The target is chloroplastic thioredoxin-like 3-2, from Pentapetalae.

Target sequence: MFSGKIHGVEGENGIFHAWSQEGSLQEVDDSPVSFELESIYSESDFDRVIAEAQQLEKSVIIVWTASWCRKCIYLKPKLEKLAADYHRRLRFHCVDVNNVPHKLVTRAGVTKMPTIQLWKDSKKQAEVIGGHKAYLVINEVREMIENEDTL

Starting binder: DIERIKRKARRVLRRVVRRLREEEGLNIVEAVFEVNREGDVVLGFIYREHPEDDPEEYKVIIVLVTKEYLENVSLRDIVDEVMRVVREILRRSQ

Predicted structure:
Amino acid sequence: MFSGKIHGVEGENGIFHAWSQEGSLQEVDDSPVSFELESIYSESDFDRVIAEAQQLEKSVIIVWTASWCRKCIYLKPKLEKLAADYHRRLRFHCVDVNNVPHKLVTRAGVTKMPTIQLWKDSKKQAEVIGGHKAYLVINEVREMIENEDTL
Amino acid sequence: DIERIKRKARRVLRRVVRRLREEEGLNIVEAVFEVNREGDVVLGFIYREHPEDDPEEYKVIIVLVTKEYLENVSLRDIVDEVMRVVREILRRSQ
Repeated sequence: MFSGKIHGVEGENGIFHAWSQEGSLQEVDDSPVSFELESIYSESDFDRVIAEAQQLEKSVIIVWTASWCRKCIYLKPKLEKLAADYHRRLRFHCVDVNNVPHKLVTRAGVTKMPTIQLWKDSKKQAEVIGGHKAYLVINEVREMIENEDTL
Repeated sequence: DIERIKRKARRVLRRVVRRLREEEGLNIVEAVFEVNREGDVVLGFIYREHPEDDPEEYKVIIVLVTKEYLENVSLRDIVDEVMRVVREILRRSQ
């Protein structure tokens, strides 16, 4: 009986192998195609996220946005796909500049939209300023992540 | 009062847009403001750097203005300070 599925009988009827991109029979591969950017709604939540990442010796990506920023909205699903590529390595978080205190936005040095930052050791290590073609922005963020160890 | 903050933010925004166009030659496509529960304001300036740029490719600058500043400082002085901040941001983009 598979997974409380008592009926591996039909095998195919409501039962499926846990699947990843590689297509082989194996342990469950839960690699997502897209990974939702978890929102931060307060300065205390921001500080917690940064501190937890530091505790785990991981980086975190902070995506700064605003509800009126059309380029931010357009970029978000593309960043979610990118986040899926890194879901085991680091997490992406999203901050709306109107949902947090201005002192946090100032502390992060955010003056342009969209801004995508890499934070490590509780410090901003690098950033990508968007506004140009989305595929270029995504490539720049990927390169920022891949180069994090040379920061 | 939130409505008073909104009215002053709108006046600031209009004046800054006019000056950015006239004095900096900036192609402002859209300008917005947003007020949070505390009365603090985000001003957003959406612009194109070059006339030949793809119309869909805009740049965005934000400026943060506190409720306290809006309430206690003259319209003229607020506009001057926002202009100073935007100019600094634009020059650092070089």

All structures and outcomes here are a model's predictions, unverified by measurement.

## Mutant 1

Problem: Evaluate D40M with I62L: is the predicted binder better, worse or equivalent?

Solution: Far worse. Originally, binder D40 in strand 2 rests against target H102, while I62 in strand 3 meets target W68, V110, T111 and M113, pairing backbones with T111. The mutant cannot be placed reliably, and neither substitution can be blamed alone.

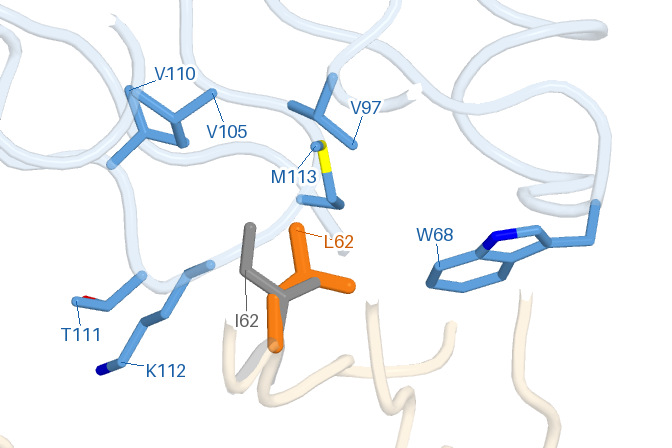
I62L overlaid on the earlier pose near target W68, T111 and M113, with the old side chain gray, the new orange and target residues blue. These views use one predicted model apiece and draw its polar contacts as dashes; the description keeps to bonds found in a majority of the models.

## Mutant 2

Problem: What is the predicted binding verdict on P55E?

Solution: No real change. Neither proline nor glutamate at this binder loop position keeps a lasting contact with the target. The starting binder remains the working design.

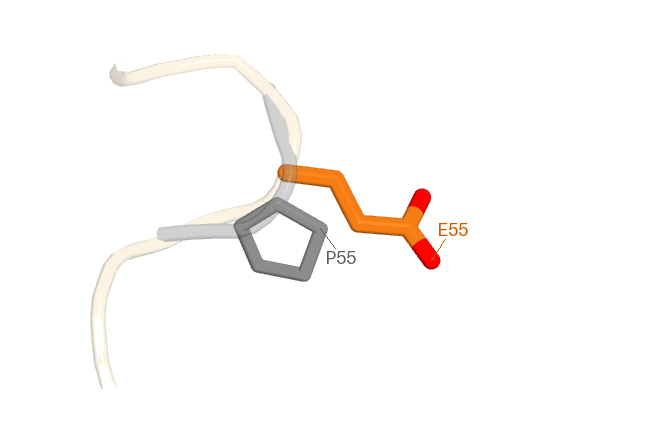
P55E, with the old binder overlaid on the new pose and no target residue near enough to draw.

## Mutant 3

Problem: Does V60T with I62Y gain or lose predicted affinity?

Solution: It loses heavily, with no dependable pose. Binder V60, in strand 3, normally touches target W68 and M113 and pairs backbones with M113. Threonine adds polarity and tyrosine adds bulk, and either might disturb this greasy patch.

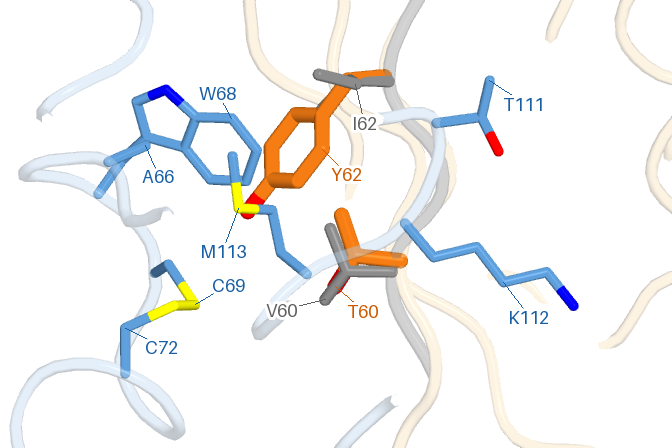
V60T and I62Y overlaid on the earlier pose near target W68, T111 and M113.

## Mutant 4

Problem: Is predicted binding increased, decreased or unchanged by I89V?

Solution: Greatly decreased. Binder I89, in helix 3, leans on target T111 and K112. Valine is just one carbon smaller, yet the model finds no convincing pose, suggesting that isoleucine's reach matters.

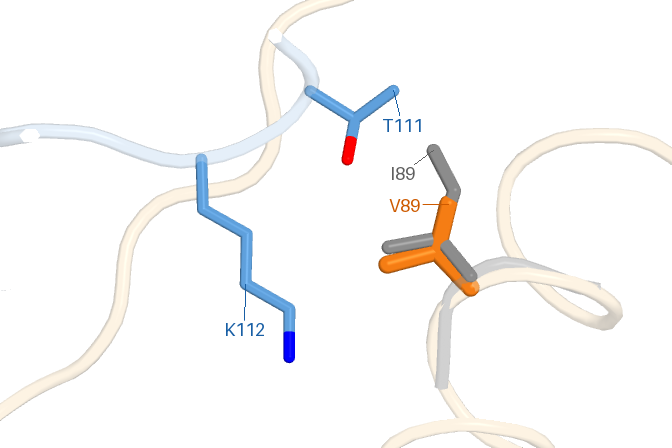
I89V overlaid on the earlier pose beside target T111 and K112.

## Mutant 5

Problem: Does V60E compromise predicted binding?

Solution: Yes, severely, leaving the pose uncertain. Glutamate would bring a charge to where valine meets target W68 and M113, and burying it there is probably costly.

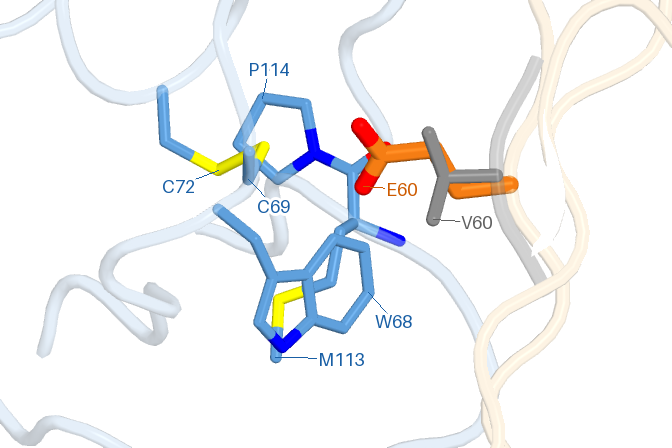
V60E overlaid on the earlier pose near target W68 and M113.

## Mutant 6

Problem: Does the model rate V32W a better, worse or equivalent binder?

Solution: Far worse. Binder V32, in strand 1, lies against target W68. With tryptophan no trustworthy pose emerges, perhaps because the large side chain cannot fit.

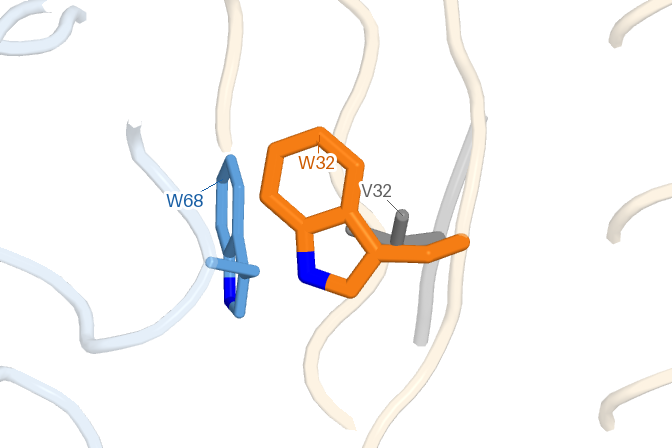
V32W overlaid on the earlier pose beside target W68.

## Mutant 7

Problem: What is the predicted verdict on P55E with E57D?

Solution: Favorable, and both enter the working design. Binder loop residue 57 keeps its salt bridge to target K133 but leaves H132, while E55 still has no regular partner. Since P55E alone is neutral, the shorter aspartate or the combination seems responsible, though the contacts do not show why.

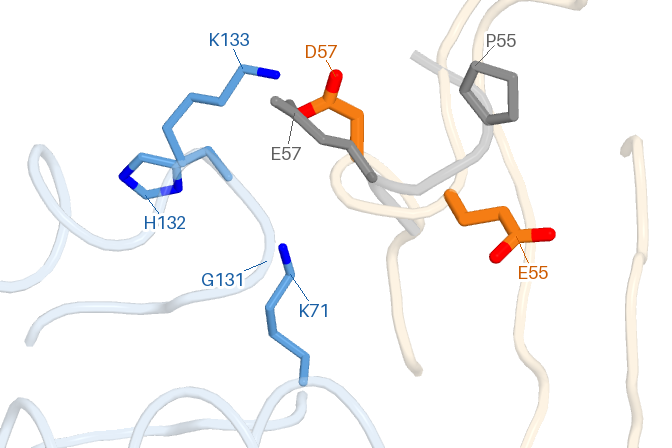
P55E and E57D, with target K71, H132 and K133.

## Mutant 8

Problem: Does R92E gain or lose predicted affinity against the working design?

Solution: It gains, and is kept. Neither residue at this helix 3 position holds on to the target. Elsewhere, binder E55 forms a salt bridge with target R70, and binder Y58 releases target K71. The benefit may be indirect, as extra negative charge should suit this basic target surface.

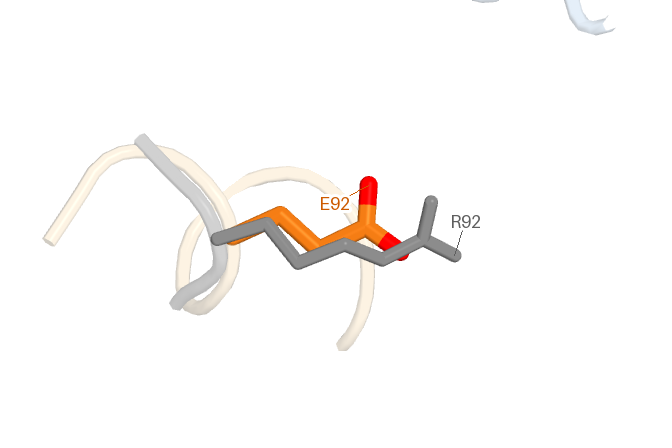
R92E, with no target residue near enough to draw.

## Mutant 9

Problem: Classify predicted binding after K59N as increased, decreased or unchanged.

Solution: Increased, so N59 joins the working design. Binder K59, in strand 3, hydrogen-bonds to the backbone of target G131, which asparagine only grazes. However, binder E55 now nestles against target R70 and hydrogen-bonds to Y74, and binder E56 pairs backbones with target H132. Removing the lysine may let the acidic loop settle closer.

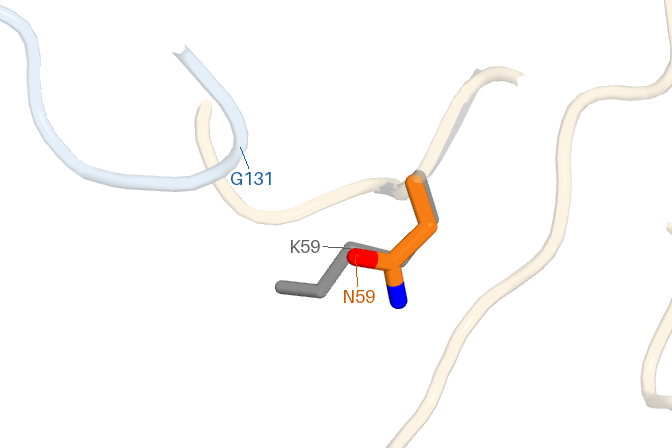
K59N beside target G131.

## Mutant 10

Problem: Is L64I expected to compromise binding?

Solution: Yes. Both side chains contact target H102 and V105 from strand 3. Binder E55 and E56 lose their hydrogen bonds to target Y74 and H132, and new bonds, including a salt bridge from E56 to target K71, apparently do not compensate. Leucine's shape may seat the binder better.

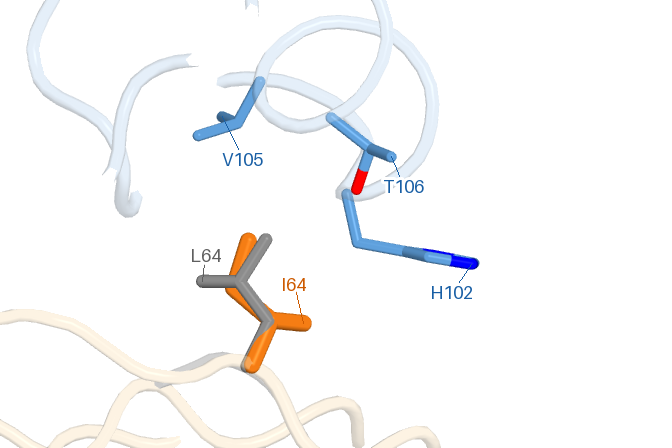
L64I near target H102, V105 and T106.

## Mutant 11

Problem: Evaluate L64P: is the modelled binder better, worse or equivalent?

Solution: Worse. Proline keeps the contact with target H102 but loses V105. The pose shifts, and binder E55 parts from target R70 and Y74. Proline suits strands poorly and probably cannot fill leucine's space.

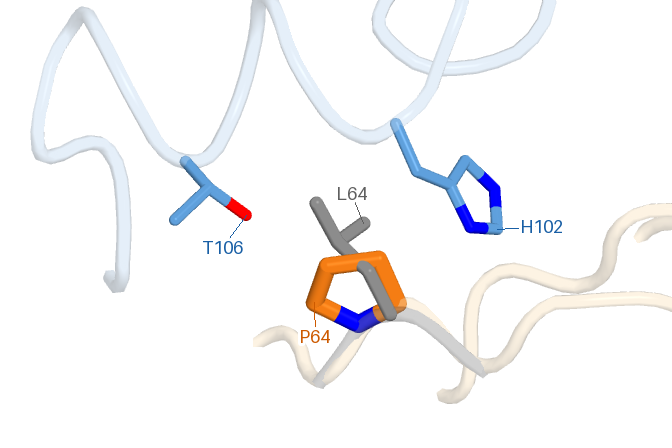
L64P near target H102 and T106, with the old binder overlaid on the new pose.

## Mutant 12

Problem: What is the computed binding verdict on I46V?

Solution: No real change. Binder I46, in strand 2, sits against target W68, whereas valine hardly reaches it. That contact seems to contribute little, and the working design retains isoleucine.

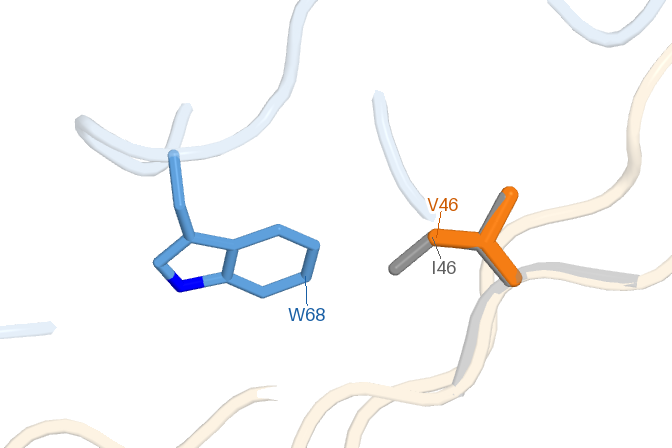
I46V beside target W68, with the old binder overlaid on the new pose.

## Mutant 13

Problem: Does G44A gain or lose modelled affinity?

Solution: It loses. Binder G44, in strand 2, just brushes target W68, and alanine makes firmer contact. But binder I46 comes off W68, V42 leaves target V97, and E34 loses its hydrogen bond to target S67. The added methyl group probably props the sheet away.

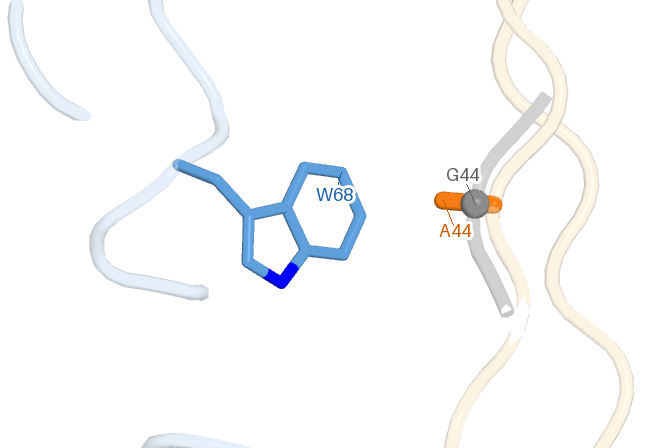
G44A beside target W68.

## Mutant 14

Problem: With V32R and E56D, is predicted binding increased, decreased or unchanged?

Solution: Sharply decreased. Binder R32 still meets target W68, now with a long, charged side chain. Binder D56 keeps the backbone hydrogen bond to target K71 but loses H132 and K133, while binder E55 loses its bond to target Y74. Either substitution could be responsible.

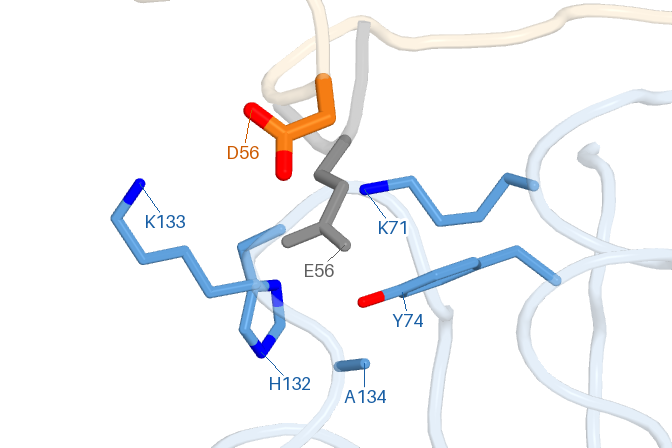
E56D among target K71, Y74, H132 and K133.

## Mutant 15

Problem: Does V35E with I62V compromise predicted binding?

Solution: Yes. Binder position 35, in strand 1, only skims target N98 either way. Binder V62 keeps isoleucine's other contacts but no longer reaches target V110, and binder E56 loses its pairing with target H132. An underfilled patch is plausible, though V35E may contribute.

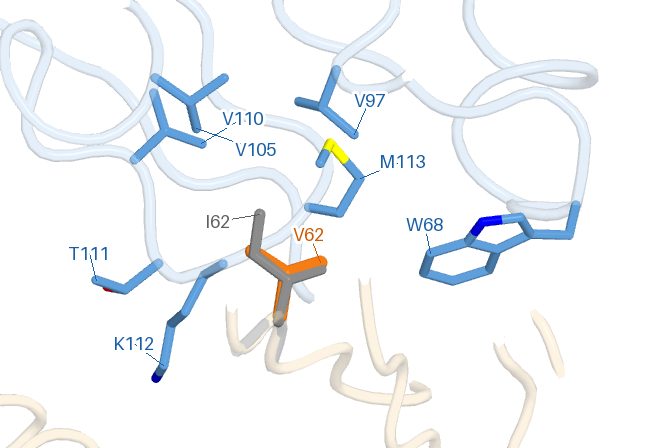
I62V near target W68, V110, T111 and M113.

## Mutant 16

Problem: Is I46D with V60T predicted to be a better, worse or equivalent binder?

Solution: Worse. Binder T60 preserves valine's contacts, while D46 makes only glancing contact with target W68 and R70. The binder loop loses bonds to target Y74, H132 and K133. Added polarity around W68 may be the cause, but the substitutions cannot be separated.

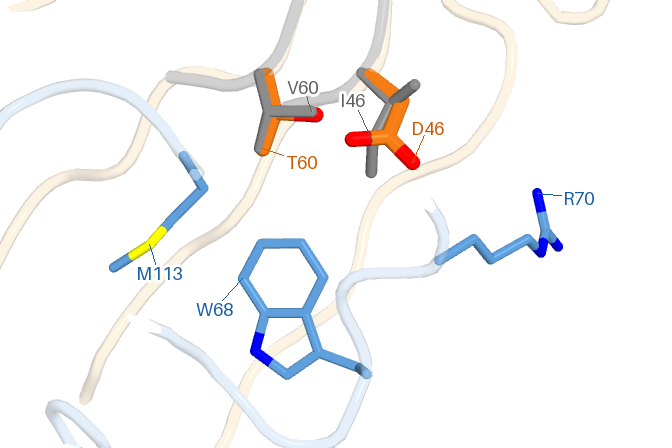
I46D and V60T near target W68, R70 and M113.

## What the target wants

The best design is mutant 9, carrying P55E, E57D, K59N and R92E, and its predicted binding is far better than the starting binder's.

Final binder: DIERIKRKARRVLRRVVRRLREEEGLNIVEAVFEVNREGDVVLGFIYREHPEDDEEDYNVIIVLVTKEYLENVSLRDIVDEVMRVVREILRESQ

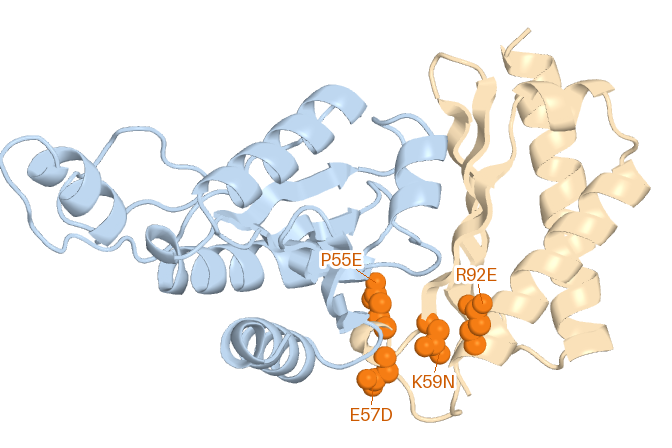
The final complex, with the target pale blue, the binder pale orange and substituted side chains as orange spheres.

The predictions favor a closely fitted hydrophobic center. Binder V32, V60 and I62 surround target W68, with G44 apparently leaving it room, while the backbones of V60 and I62 pair with target M113 and T111. Binder L64 covers target H102 and V105, and I89 supports target T111 and K112. Position 46 tolerates isoleucine or valine.

Around that center, the predictions favor acidic residues facing the target's basic ones: binder E30 and E55 at target R70, and binder D54 and D57 at target K133. Binder E56 anchors the loop to target H132, and E34 hydrogen-bonds to target S67, W68 and N98. Removing positive charge at binder positions 59 and 92 also helps in the model.

The predictions disfavor added bulk at binder positions 32 and 44, negative charge at 60, shortening at 89, and isoleucine or proline at 64. Every mutant altering I62 also fares worse, although each carries a second substitution.